Mutating a nanobody against a PH domain-containing protein from Eubacteriales

Target sequence, possibly a single domain of the protein: MTKRERDNWIVNIENTAAVIESQLGAAVVEAVFRRYGAHGTGDLRSSDLPDIFSELYAIEADLN

Starting nanobody (VHH) sequence: QVQLVESGGGLVQAGGSLRLSCAASGFTFSLYVTHWYRQAPGKEREWVAAIGNRSPSTHYADSVKGRFTISRDNAKNTVYLQMNSLKPEDTAVYYCNVEEVLGPLEFEEYWGQGTQVTVSA

A model of the two together, with the target as the first chain:
């Protein structure tokens, strides 16, 4: 995965997480990250980015 | 119809500043990312910066980090690129790009027509 591709996944993850955080609180987002062994976007493995984004997207989609 | 219109380009001396605008209309996407790209004659298009419509975080290419700032005004549906300490190598057509999330692995992109930035030595 190139740096550009990684940064694009990260911006999408942060964008979606911000919506979840504002509506359900930070603990929900933290729990998702923890299942991937991460504390934030900076320590996510590149191989996990599509999967964690998919989970966050599903949570955000249910809010609308 | 999705429309993205860039403005604010022009001719400027090295060391100067410009602010580009990307005004969006014709969509009501709840979750999307806006990018700036640039393309100099005879070169491949280069990613410059990104901002999500819901997150405050911003991302930059290494070549512009510390000199360029991306920001948004959601009330105006407009994204800005503040370009400071401009160099001749920043000369390019600058494009805004909106990436809409349609699903967890499905994205669609929209492009503006571009605005020319020319930096003279």
């Amino acid at each position: 995965m190139t740096k550009r591709e990684r940064d694009n996944w990260i911006v999408n993850i942060e964008n979606t997480a911000a919506v979840i955080e504002s509506q359900l609180g930070a603990a929900v987002v933290e729990a998702v990250f923890r299942r991937y062994g991460a504390h934030g976007t900076g320590d996510l493995r590149s191989s996990d980015l599509p999967d964690i984004f998919s989970e966050l997207y599903a949570i955000e989609a249910d809010l609308n | 119809q999705v429309q993205l219109v860039e403005s604010g380009g022009g001719l400027v001396q090295a060391g100067g500043s410009l602010r580009l605008s990307c005004a969006a209309s014709g969509f009501t996407f709840s979750l999307y990312v806006t990018h700036w790209y640039r393309q100099a004659p005879g070169k491949e298009r280069e990613w410059v910066a990104a901002i999500g419509n819901r997150s405050p975080s911003t991302h930059y290419a290494d070549s512009v980090k510390g000199r360029f700032t991306i920001s948004r005004d959601n009330a105006k549906n407009t994204v800005y690129l503040q370009m400071n300490s401009l160099k001749p190598e920043d000369t390019a057509v600058y494009y805004c790009n909106v990436e809409e999330v349609l699903g967890p692995l499905e994205f669609e992109e929209y492009w503006g027509q571009g605005t020319q930035v020319t930096v003279s030595a």

The site is largely helical. The binder's CDR1 and CDR2 loops gather around target Val11, Glu14 and Asn15, while CDR3 reaches target Asn8, Trp9, Asn12, Phe53 and Tyr57. Numbering runs sequentially along each chain and follows no antibody scheme. Every structure, gain, loss and neutral effect here is a computational estimate, not a measurement. Each design is made from and compared with the working design, the best so far.

Problem: Up, down or flat: how does p.Gly52His in CDR2 affect predicted binding?

Solution: Far down. Binder Gly52 just grazes target Val11 and Asn15, and with histidine no reliable binding pose emerges. The ring probably lacks room.

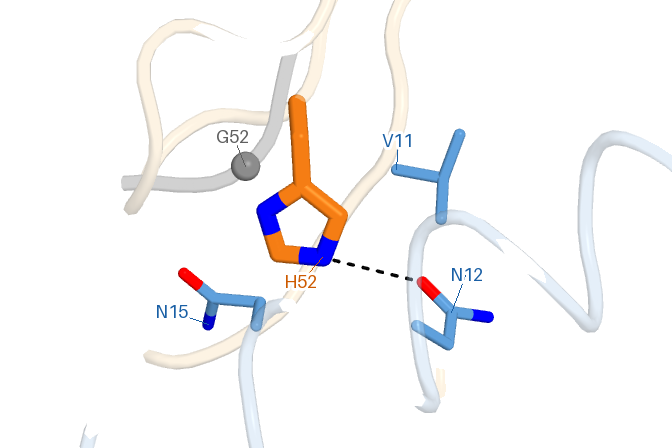
The p.Gly52His site, with the old residue in gray, the new in orange, and target Val11, Asn12 and Asn15 in blue. Throughout, dashed lines are the polar contacts of just the one model drawn; the text goes by what most predictions agree on, which may be fewer bonds.

Problem: Would p.Leu105Pro in CDR3 be a gain or a loss for modelled binding?

Solution: A large loss. Binder Leu105 rests against target Trp9, whereas the proline variant cannot be placed with confidence. Proline may force an unsuitable bend on the loop.

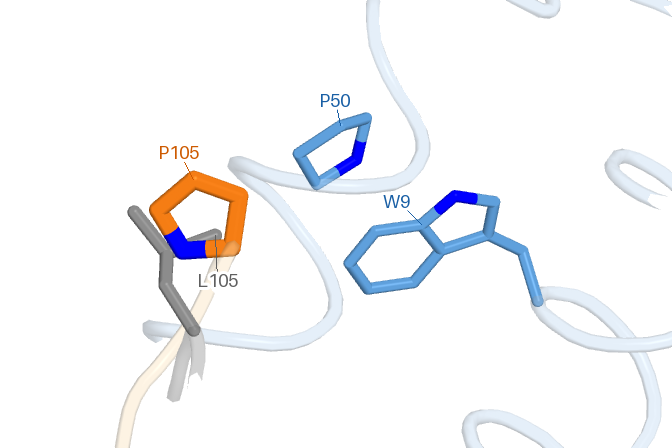
The p.Leu105Pro site with target Trp9 and Pro50.

Problem: Does p.Asn53Thr in CDR2 improve predicted recognition of the target?

Solution: No, it worsens greatly. Binder Asn53 makes backbone and side-chain hydrogen bonds with target Asn15. Threonine leaves the pose uncertain, perhaps because its short, branched side chain cannot stand in for the amide.

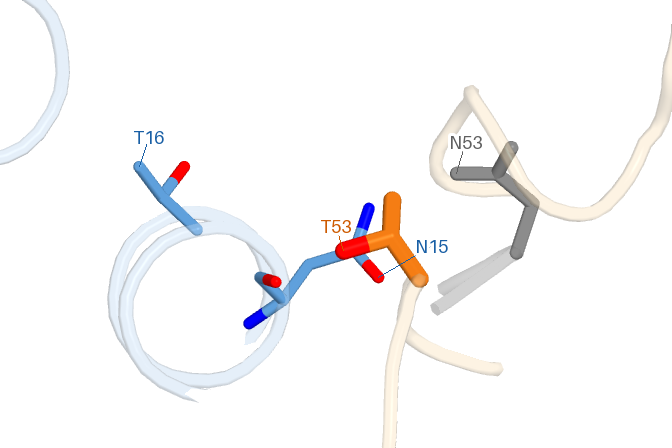
The p.Asn53Thr variant laid onto the earlier pose, with target Asn15 and Thr16.

Problem: Is p.Ser55Leu in CDR2 expected to weaken or strengthen the binder's grip?

Solution: Weaken it, severely. Binder Ser55 lies against target Glu14 and has a backbone hydrogen bond to Asn15. Leucine yields no dependable pose, and may be too bulky and greasy for this polar spot.

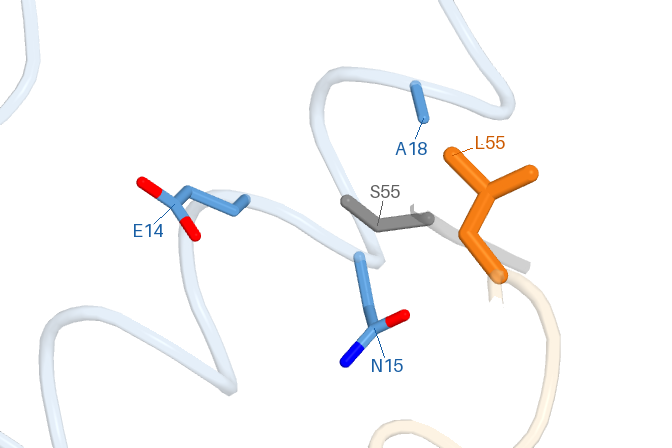
The p.Ser55Leu site with target Glu14, Asn15 and Ala18.

Problem: Does p.Gly52Ser tend to improve or spoil computed binding?

Solution: It spoils it badly. Even this small side chain, where glycine skims target Val11 and Asn15, leaves no convincing complex. The space may be very tight, or the loop may need glycine's backbone freedom.

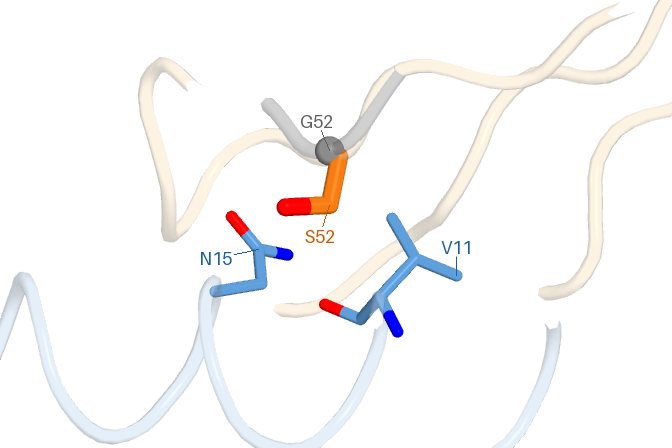
The p.Gly52Ser variant laid onto the earlier pose, with target Val11 and Asn15.

Problem: Does p.Gly52Glu send predicted binding up, send it down or leave it flat?

Solution: Far down, again without a trustworthy pose. Aromatic, small polar and acidic replacements all fail at binder position 52, which points to the loss of glycine itself more than to charge.

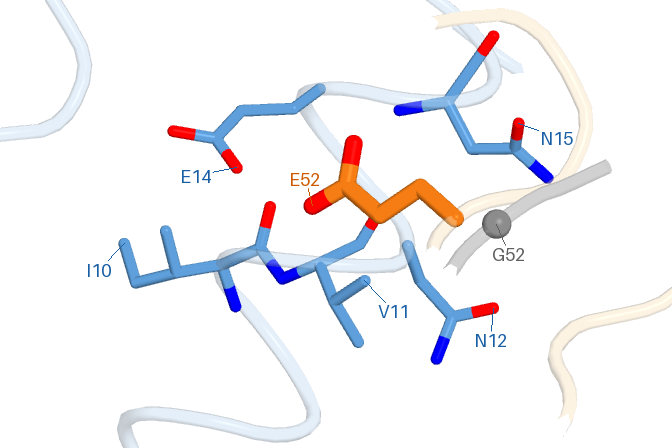
The p.Gly52Glu variant laid onto the earlier pose, near target Val11, Glu14 and Asn15.

Problem: Would p.Asn53Leu be a gain or a loss for modelled binding?

Solution: A heavy loss. Leucine is close to asparagine in size, but its side chain cannot hydrogen-bond to target Asn15, and no clear pose results. As with threonine, the missing amide is a likely cause. The starting nanobody remains the working design.

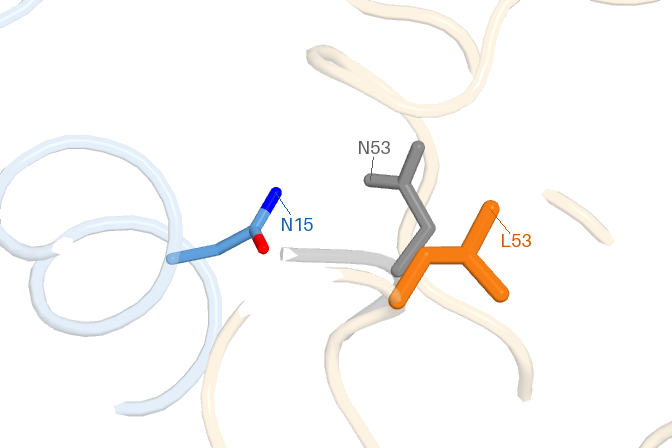
The p.Asn53Leu site with target Asn15.

Problem: Does p.Leu102Ile/p.Leu105Gly in CDR3 confer better predicted recognition?

Solution: Yes, it improves, and both mutations enter the working design. Binder Leu102 has a backbone hydrogen bond to target Tyr57, which Ile102 only brushes. Binder Leu105 leans on target Trp9, while Gly105 hardly meets Trp9 and Phe53. These lighter contacts do not explain the gain, and neither mutation can be credited alone.

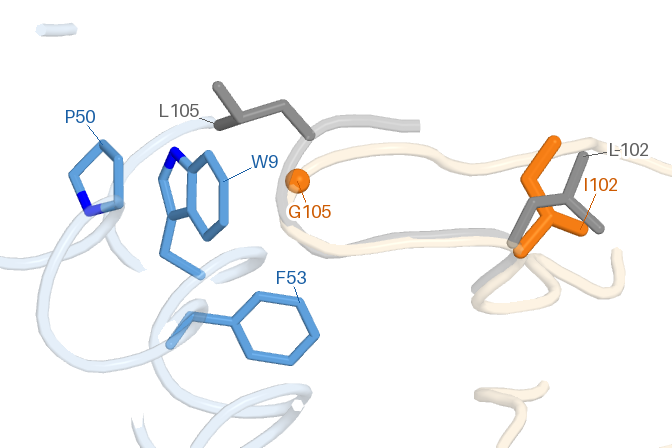
The p.Leu102Ile/p.Leu105Gly sites with target Trp9, Pro50 and Phe53.

Problem: Does p.Val33Tyr in CDR1 weaken or strengthen the modelled grip?

Solution: It weakens it sharply. Binder Val33 makes a compact hydrophobic contact with target Val11. Tyrosine gives no reliable pose, probably because its large ring does not fit.

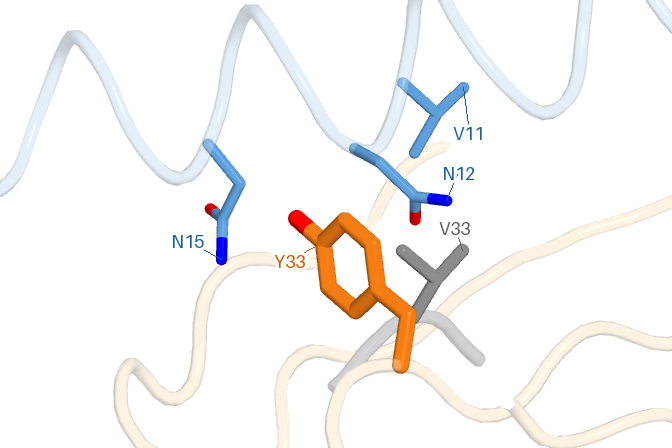
The p.Val33Tyr site with target Val11, Asn12 and Asn15.

Problem: Is p.Tyr32Asn/p.Glu99Asp, in CDR1 and CDR3, expected to improve or spoil binding?

Solution: Spoil it, by a wide margin. Binder position 32 keeps its backbone hydrogen bond to target Asn15. Binder Glu99 hydrogen-bonds to target Asn8 and Asn12, but the shorter aspartate reaches only Asn8. Lost reach is a plausible cause, though removing the tyrosine ring may also matter.

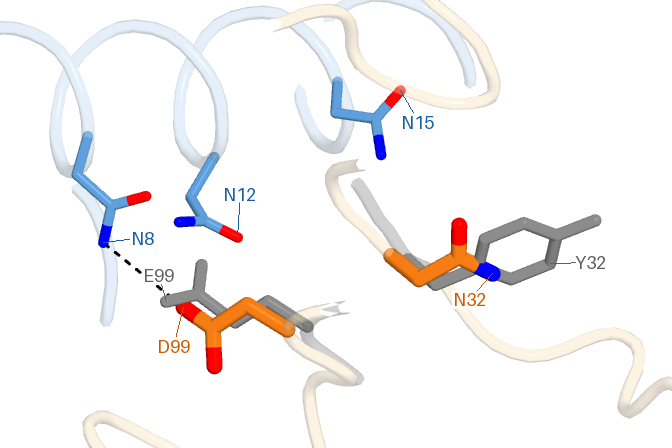
The p.Tyr32Asn/p.Glu99Asp sites with target Asn8, Asn12 and Asn15.

Problem: Up, down or flat: where does p.Ser30Arg in CDR1 take computed binding?

Solution: Up, and the working design adopts it. Binder Ser30 scarcely reaches target Glu60. Arginine lies against Glu60 and Asn64 and forms a salt bridge with Glu60, so its length and positive charge appear to suit this acidic edge.

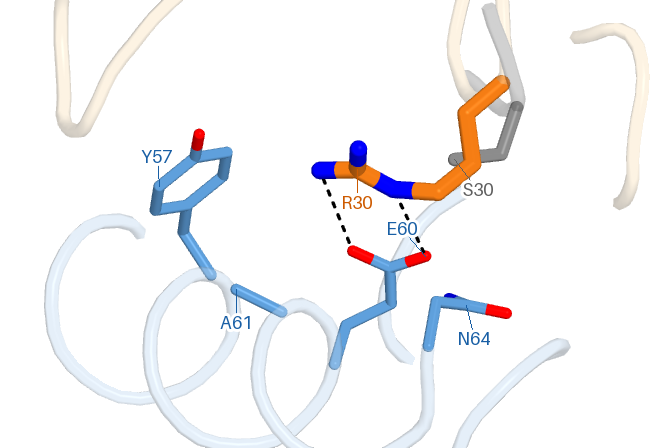
The p.Ser30Arg site with target Tyr57, Glu60, Ala61 and Asn64.

Problem: Would p.Ser55Asn be a gain or a loss for predicted binding?

Solution: A loss. Binder Asn55 keeps serine's contacts with target Glu14 and Asn15 and adds Ala18, but binder framework Tyr37 loses its hydrogen bond and packing with target Arg4. Together with the leucine result, this suggests that larger residues here disturb how the binder sits.

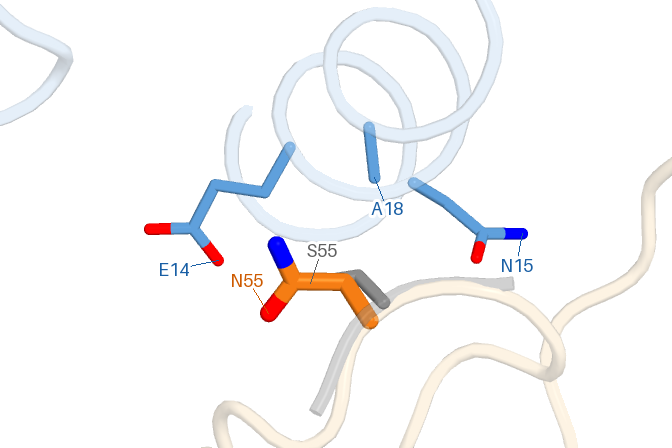
The p.Ser55Asn site with target Glu14, Asn15 and Ala18.

Problem: Does p.Pro104Asn in CDR3 improve modelled recognition?

Solution: No, it is about the same, so proline stays. Both residues sit against target Ser54 and Tyr57, and asparagine adds a hydrogen bond to Ser54. Elsewhere, binder Ser55 gains contact with target Asn15, while binder Ser57 loses its hydrogen bond to target Glu14. These changes may cancel.

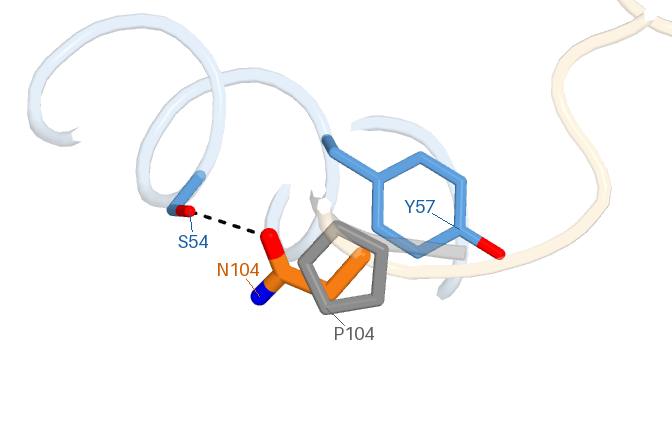
The p.Pro104Asn site with target Ser54 and Tyr57.

Problem: Does p.Phe29Ser in CDR1 weaken or strengthen the predicted grip?

Solution: It strengthens it, and joins the working design. Neither residue touches the target steadily. Binder Ser55 gains packing against target Asn15 as binder Arg54 loses it. Binder Tyr37 stops packing against target Arg4, and binder Ser57 loses its hydrogen bond to target Glu14. The contacts leave the gain unexplained, though a change in loop shape is possible.

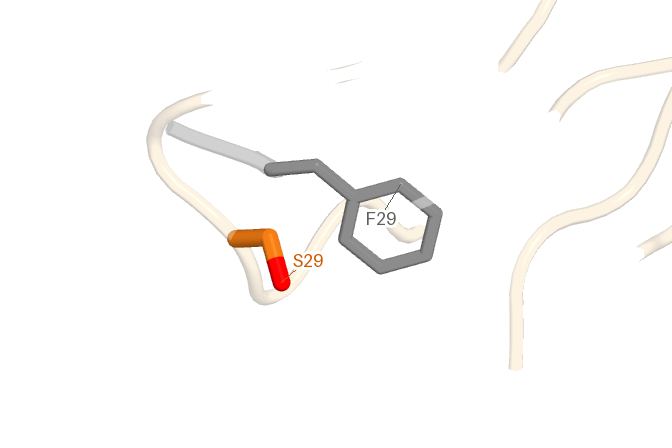
The p.Phe29Ser site, with no target residue near enough to draw.

Problem: Does p.Ser57Arg/p.Gly105Tyr, in CDR2 and CDR3, tend to improve or spoil computed binding?

Solution: It seems to do neither, and is not kept. Binder Ser57 and Gly105 make only glancing contacts. Arg57 forms a salt bridge with target Glu14, and Tyr105 rests on target Pro50 and Ser54 and hydrogen-bonds to Asp51. Meanwhile, binder Phe107 loses contact with target Asn12. Added contacts need not bring a net benefit.

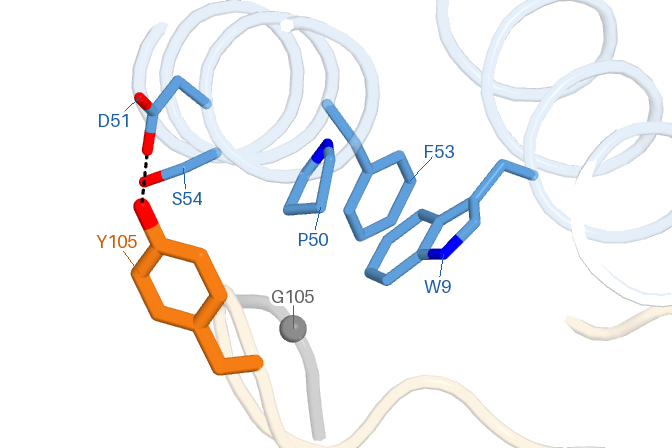
The p.Gly105Tyr site with target Trp9, Pro50, Asp51, Phe53 and Ser54.

Problem: Up, down or flat: how does p.Leu31Ile in CDR1 affect modelled binding?

Solution: Far down. Isoleucine keeps leucine's contacts with target Asn15, Thr16 and Glu60 and adds Val19, while CDR2 gains contacts with target Glu14 and Asn15. None of this accounts for the drop. Branching nearer the backbone might strain the loop.

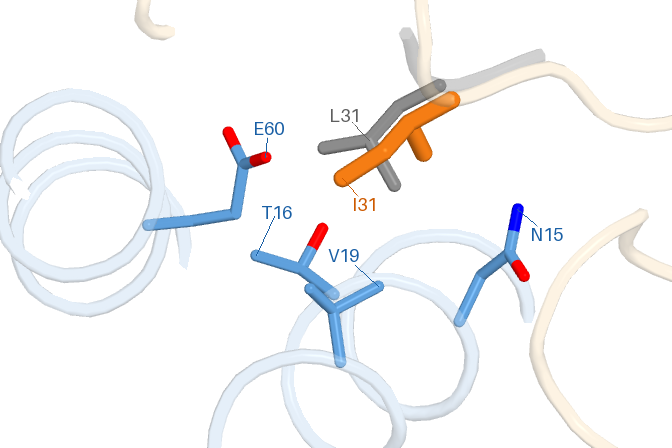
The p.Leu31Ile site with target Asn15, Thr16, Val19 and Glu60.

Problem: Would p.Phe107Leu in CDR3 be a gain or a loss for predicted binding?

Solution: A large loss. Binder Phe107 nestles against target Trp9, Asn12 and Phe53, whereas leucine holds no lasting contact. Binder Glu99 also loses its hydrogen bond to target Asn12, although binder Arg54 regains packing with target Asn15. This aromatic patch probably needs the ring's broad face.

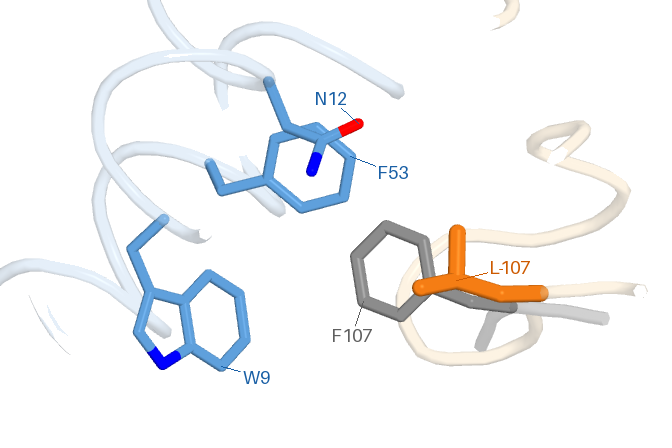
The p.Phe107Leu site with target Trp9, Asn12 and Phe53.

The best design overall carries p.Phe29Ser/p.Ser30Arg/p.Leu102Ile/p.Leu105Gly. Its predicted binding is far better than that of the starting nanobody, and its interface is modelled with confidence.

Final sequence: QVQLVESGGGLVQAGGSLRLSCAASGFTSRLYVTHWYRQAPGKEREWVAAIGNRSPSTHYADSVKGRFTISRDNAKNTVYLQMNSLKPEDTAVYYCNVEEVIGPGEFEEYWGQGTQVTVSA

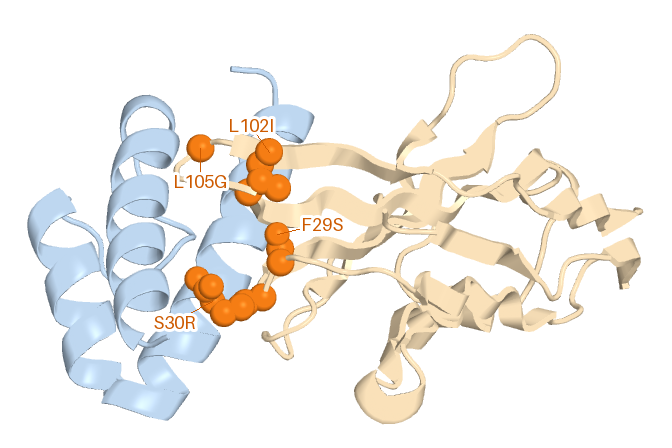
The final complex, with the target in pale blue, the binder in pale orange and the mutated side chains as orange spheres.

What does this target want from a binder? Around target Val11 and Asn15, the predictions favor a close fit: glycine at binder position 52, an asparagine amide at 53, a small serine at 55, a compact valine at 33 and leucine at 31. In CDR3, they favor the aromatic Phe107 against target Trp9 and Phe53, and probably the long Glu99 spanning target Asn8 and Asn12. They also favor a positive binder Arg30 beside target Glu60 and, for less evident reasons, binder Ser29 and the Ile102/Gly105 pair.

The same predictions argue against replacing binder Gly52 or Asn53, enlarging positions 33 and 55, or placing isoleucine at 31, proline at 105 or leucine at 107.